Q: What is the starting design, and how does it sit on its target?

A: The target is a Fur family transcriptional regulator: MTSLEASTRIRDAGLRVTAPRVAAIEALIDHSHATADEVFTRVAARLPGTSLQATYGVLAALTGIGILRRIEPAGSPARYELRTGDNHHHVVCSICGAIADVDCVVGEAPCLAPSSTSGYMVTTAEVTFWGLCPECRASELDGAAGAAEPSDPELSLSSISISKESHD

The starting minibinder is: EERPRFTVEPGWIRYTLTEPRAPGGDIVKVEVRLRFADDDPPDAEFIRELRRRAERIARSALRAFRRRQ

All structures and outcomes here come from computation, not experiment. The binder's third strand pairs backbone to backbone with the target strand from T123 to W130. Its helix lies against target F129 and, with the preceding loop, Y120.

Q: The first step combines T7N, R35H and R51T. Binder T7 and R51 are off the interface, while R35 pairs with target T123 and T124. Do these replacements reduce predicted affinity?

A: No, they leave it about as is. H35 keeps the backbone pairing and reaches target E126, but the pose shifts and binder R33 loses its salt bridge to E126. The starting design remains the baseline.

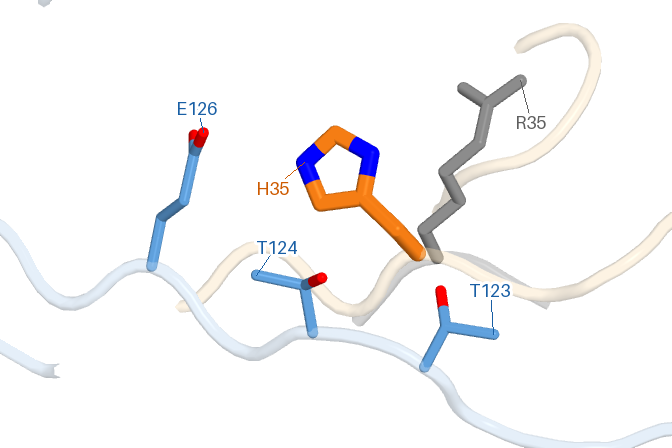
R35H beside target T123, T124 and E126, with the old side chain gray, the new one orange and target residues blue. Dashes in these pictures mark polar contacts in a single prediction; the discussion ignores those that don't recur across predictions.

Q: Next come W12R, K29R and R33L. Binder W12 rests on target E126, K29 lies along W130, and R33 pairs with E126 and forms a salt bridge to it. Is the variant predicted to be better, worse or the same?

A: Better, and it becomes the baseline. R12 forms a salt bridge with target E72, despite the nearby positive R70. R29 and L33 keep their backbone bonds, and binder R14 and E31 gain contacts on the target's E72 to A74 loop. Engaging that loop may explain the gain, though no single replacement can take the credit.

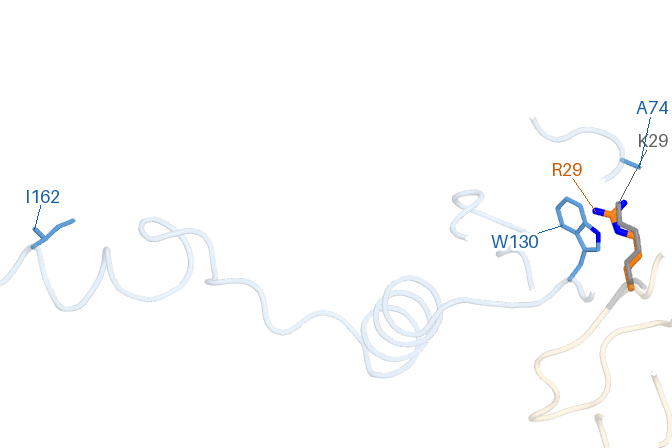
K29R with target A74, W130 and I162.

Q: A61 in the binder's helix touches target F129. How does A61H change predicted affinity?

A: It probably raises it. The histidine hydrogen-bonds to target H89 and nestles against V106, V127 and F129, apparently filling space that alanine leaves empty. Binder D26 loses its salt bridge to target R137, but H61 is carried forward.

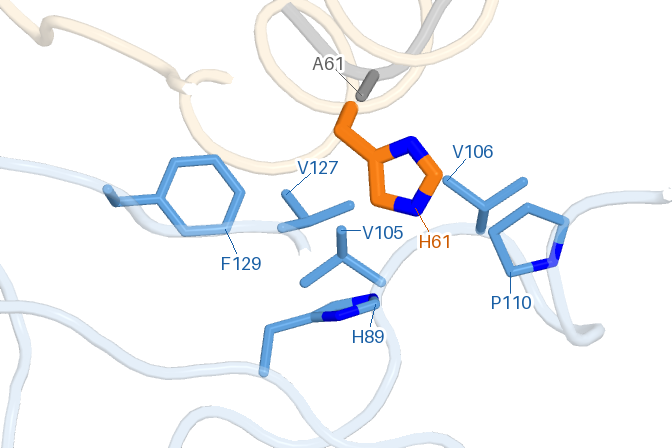
A61H among target H89, V105, V106, P110, V127 and F129.

Q: Now I27L, V28K and L33E. Binder I27 and V28 only graze target W130, and L33 lies against E126. Is this variant expected to bind worse?

A: Yes, far worse. L27 meets target F129 and K28 pairs with W130, but the pose shifts and binder R35 loses its bonds to T124's side of the strand, both the hydrogen bond to T124 and the salt bridge to E126. E33 puts a negative charge near target E72. Repulsion is a plausible cause, though the replacements cannot be separated.

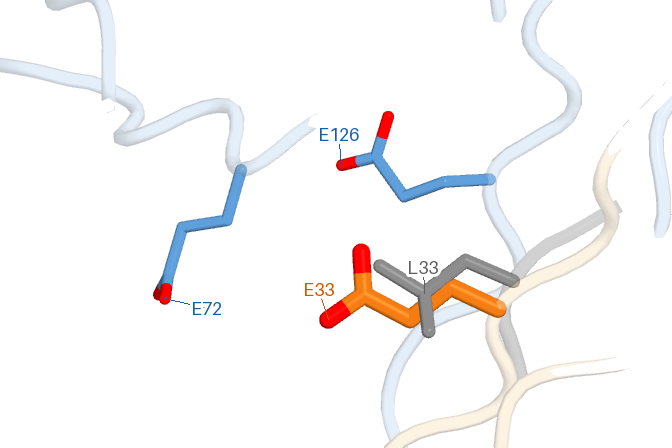
L33E near target E72 and E126.

Q: Do D26T, V28D and D43P improve predicted binding? In the baseline, binder D26 has no lasting contact, V28 brushes target W130, and D43 brushes Y120.

A: Yes, and all three join the baseline. T26 and D28 make backbone hydrogen bonds to target L132 and W130, and P43 settles against Y120. Firmer strand pairing and a nonpolar ring beside the tyrosine may both contribute.

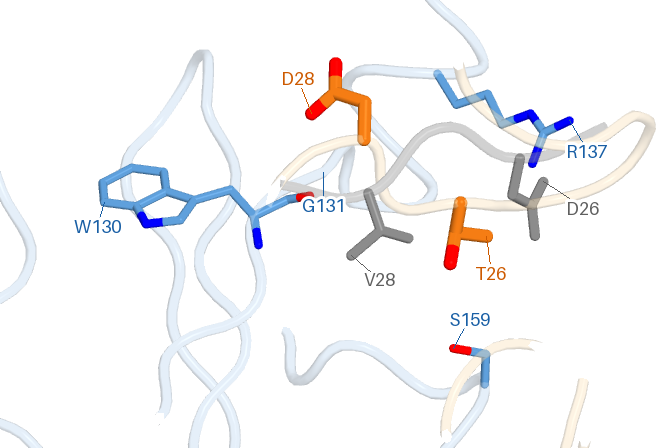
D26T and V28D with target W130, G131, R137 and S159, the old binder laid onto the new pose.

Q: Binder S60 just reaches target V106. Say whether S60E hurts or helps predicted binding.

A: Neither. Glutamate makes the same glancing contact, suggesting a position at the rim of the interface.

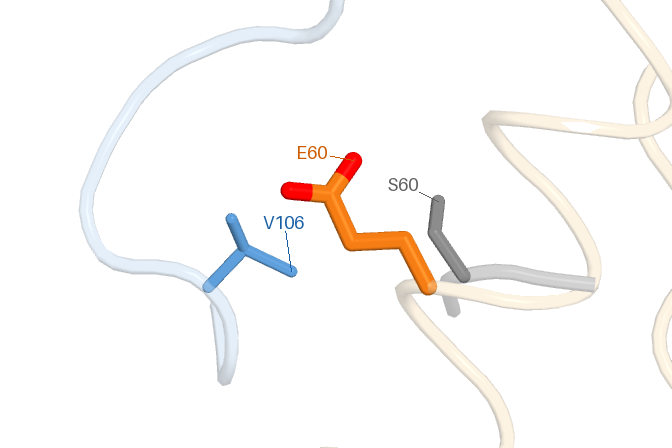
S60E beside target V106.

Q: Binder L33 pairs with target E126 and leans on it. Does L33Y reduce predicted affinity?

A: Yes, sharply. Tyrosine keeps both contacts, while binder R35 loses its hydrogen bond to target T124. The bulky ring may disturb its neighbours, but the contacts hardly explain so large a drop.

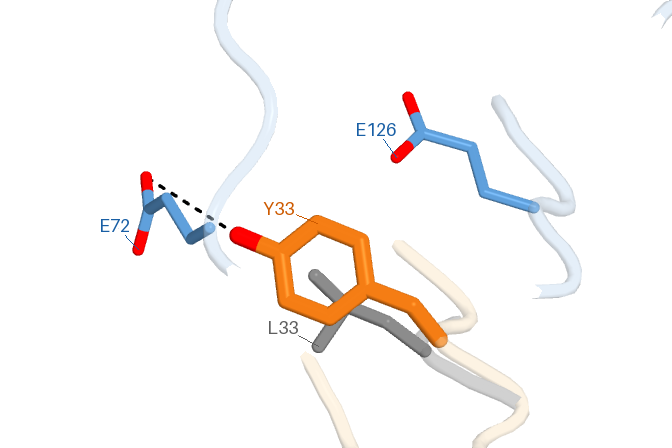
L33Y near target E72 and E126.

Q: Binder I27 now rests against target F129 and W130. Is I27V predicted to be better, worse or the same?

A: The same. Valine reaches both aromatic residues, so isoleucine's extra carbon seems dispensable. The baseline keeps I27.

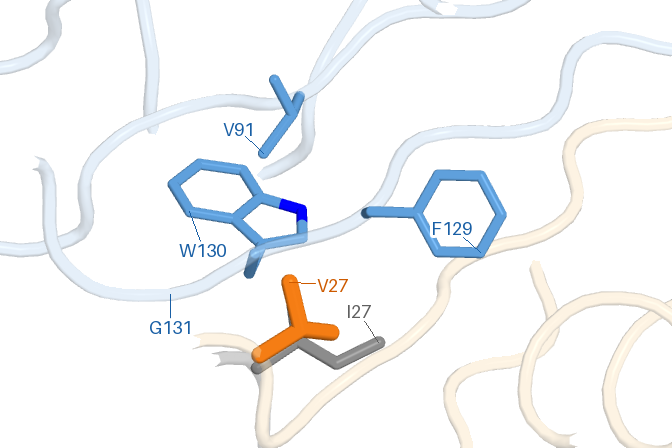
I27V with target V91, F129, W130 and G131.

Q: What if I27V and S60E come with R5E, at a binder position away from the target? How does predicted affinity change?

A: It probably stays unchanged. E5 touches nothing on the target, and V27 and E60 behave as they do separately.

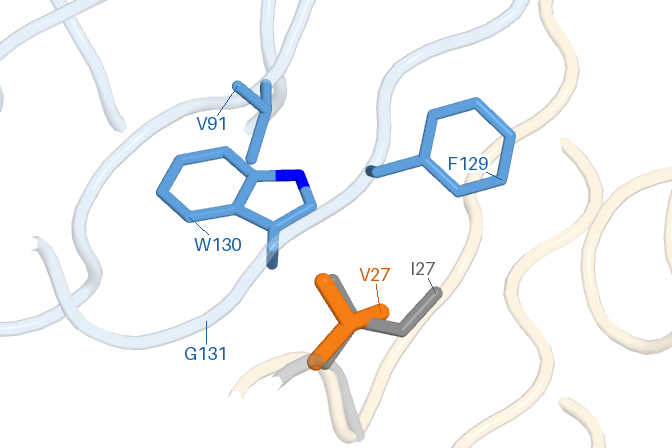
I27V near target V91, F129, W130 and G131.

Q: Binder D40 sits in a loop with no stable target contact. Is D40T expected to bind worse?

A: No, about equally. T40 skims target Y120 and binder R68 gains a hydrogen bond to the backbone of D103, apparently too little to matter.

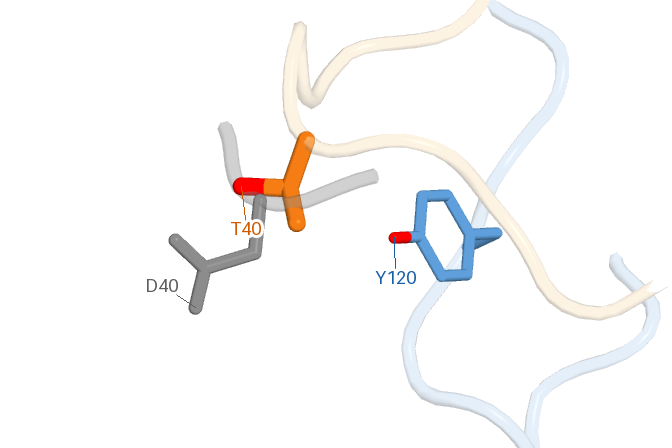
D40T beside target Y120.

Q: This step pairs I27V and S60E with D38P, at another binder loop position clear of the target. Does it improve predicted binding?

A: No, it is roughly neutral. V27 and E60 keep their usual contacts, P38 meets target Y120, and binder A37 and F46 engage M121. Added contacts do not always bring a gain, and the baseline stands.

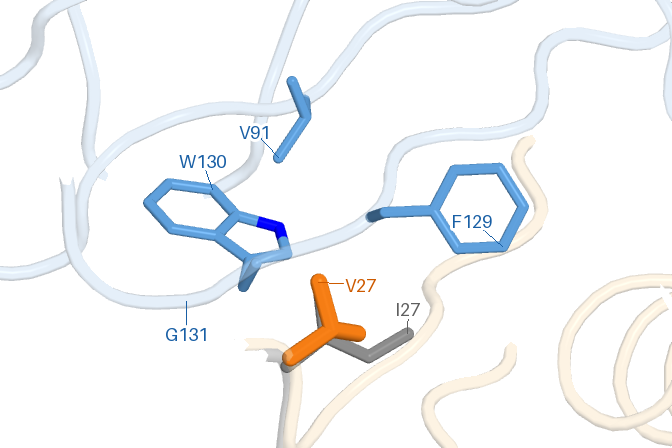
I27V alongside target V91, F129, W130 and G131.

Q: Consider E31Q, R53E and A64F. Binder E31 pairs with target T128, touches P73 and hydrogen-bonds to A74 and W130. R53 grazes A113, S115 and V122, and A64 touches V105. Say whether they hurt or help predicted binding.

A: They hurt. Q31 holds the target loop but loses the hydrogen bond to W130, E53 loses touch with the target, and F64 covers V105 and V106. Binder I27, L33 and L34 each lose a packing contact. The strand may sit less snugly, but which replacement is responsible is unclear.

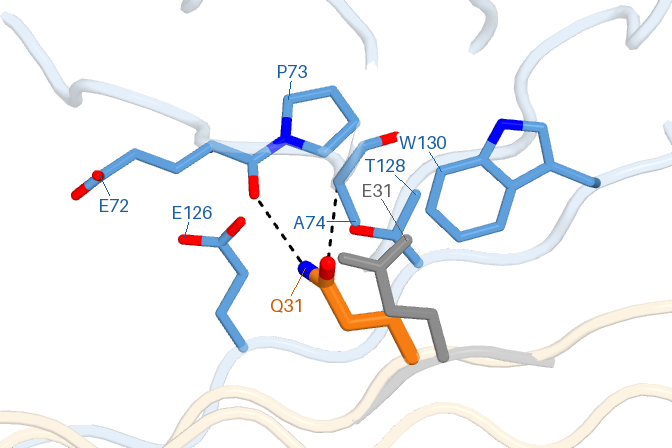
E31Q with target E72, P73, A74, E126, T128 and W130.

Q: Binder A37 lightly touches target M121 and T123. Does A37P reduce predicted affinity?

A: No, it leaves it as is. Proline rests against T123, and the loop seems to tolerate its rigidity.

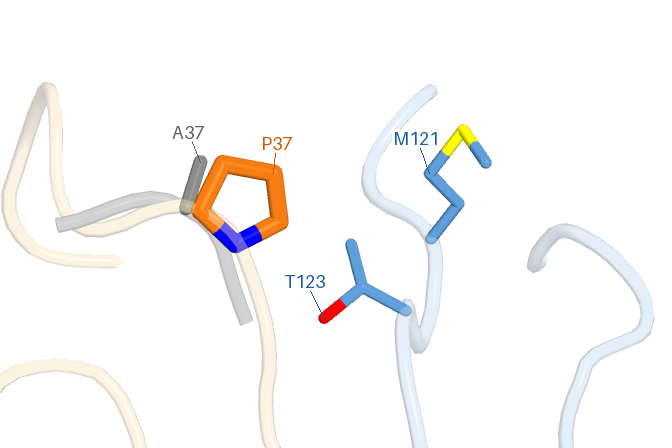
A37P beside target M121 and T123.

Q: Binder V32 makes only faint contact with target E126 and V127. Is V32S predicted to be better, worse or the same?

A: The same. Serine is equally peripheral. Binder H61 loses target H89, while F36 and F46 gain V122, so the changes may offset each other.

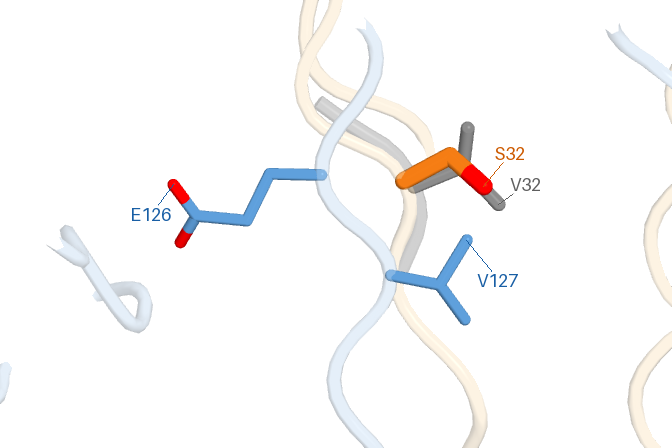
V32S near target E126 and V127.

Q: Binder H61 hydrogen-bonds to target H89 and touches V106, V127 and F129. How does H61Y change predicted affinity?

A: It probably leaves it unchanged. Tyrosine gives up the hydrogen bond but keeps the packing and adds target V105 and P110. Filling this pocket with a ring seems more important than that particular bond. H61 stays.

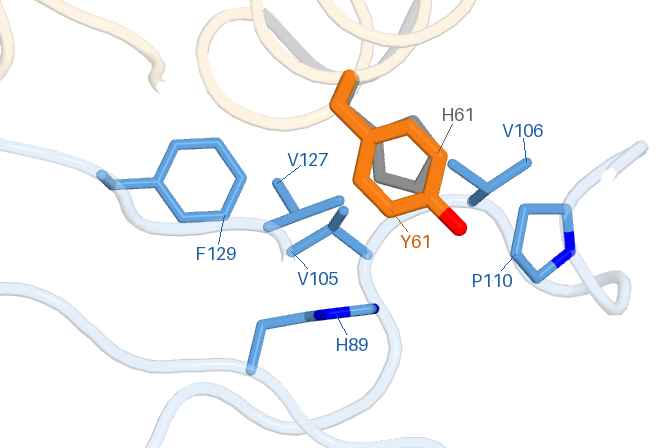
H61Y among target H89, V105, V106, P110, V127 and F129.

Q: Next are R21M, F36Y and E49K. Binder R21 forms a salt bridge with target E140 near the positive R137, F36 skims M121 and T123, and E49 skims S115. Is the variant expected to bind worse?

A: No, about equally. M21 and Y36 make only light contacts, and K49 none that last. Removing R21 drops an attraction and a repulsion together, which may cancel.

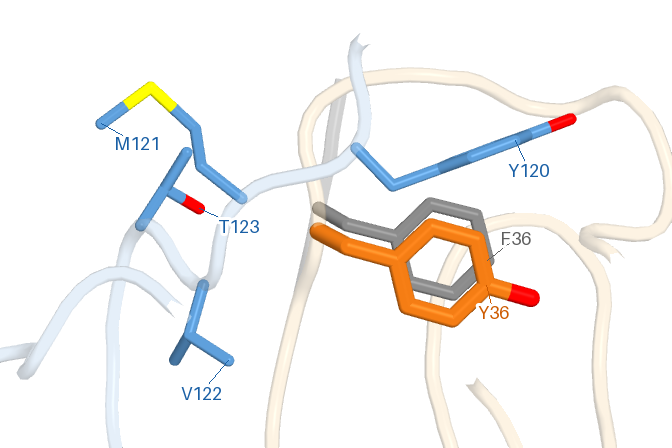
F36Y with target Y120, M121, V122 and T123.

Q: Binder R12 forms a salt bridge with target E72. Does R12W, which restores the starting residue, improve predicted binding?

A: No, it makes it worse. Tryptophan finds no lasting contact, and binder R35 loses its hydrogen bond to target T124. This isolates position 12 and suggests that the charge pairing matters.

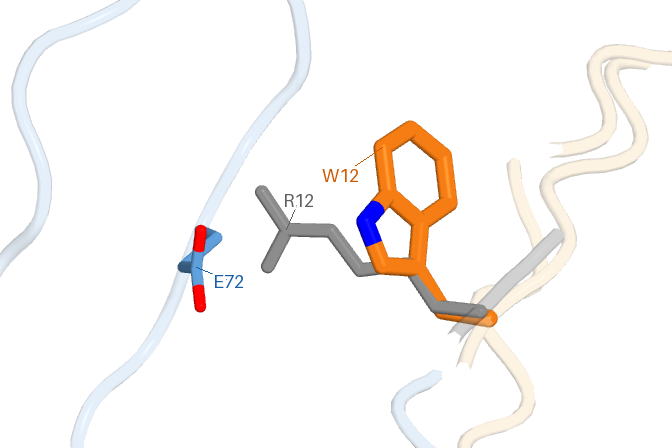
R12W near target E72.

Q: Which design comes out best?

A: The baseline carrying W12R, D26T, V28D, K29R, R33L, D43P and A61H. It is predicted to bind far better than the start, with a confidently modelled interface: EERPRFTVEPGRIRYTLTEPRAPGGTIDRVEVLLRFADDDPPPAEFIRELRRRAERIARSHLRAFRRRQ

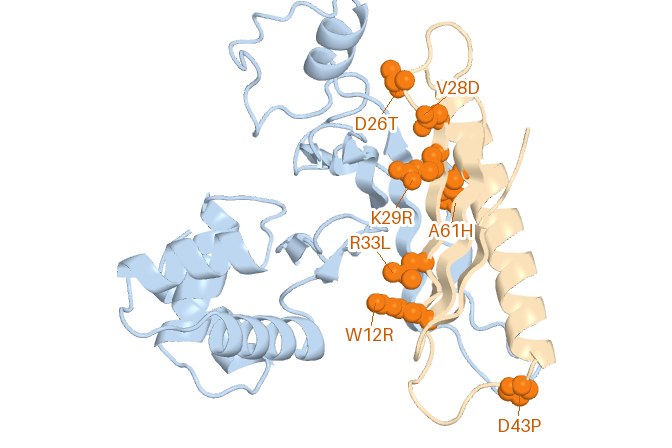
The final complex, with the target pale blue, the binder pale orange and side chains that differ from the start as orange spheres.

Q: What does this target want from a binder?

A: The predictions favor a strand, binder positions 26 to 35, that pairs with the target backbone from T123 to L132. They favor arginine at binder 12 facing target E72, and a histidine or tyrosine ring at 61 among target H89, V106, V127 and F129. In the best model, nonpolar binder residues 27, 30 and 65 cover target F129, while P42, P43 and F46 meet Y120. Binder positions 32, 37, 40 and 60 tolerate the replacements tried.

Leucine is the safest choice at binder 33. The predictions disfavor tyrosine there and tryptophan at 12. Glutamate at 33 and glutamine at 31 are suspect, though each appears only alongside other replacements. Binder R35's hydrogen bond to target T124 looks worth preserving, since it disappears in both of the largest predicted losses.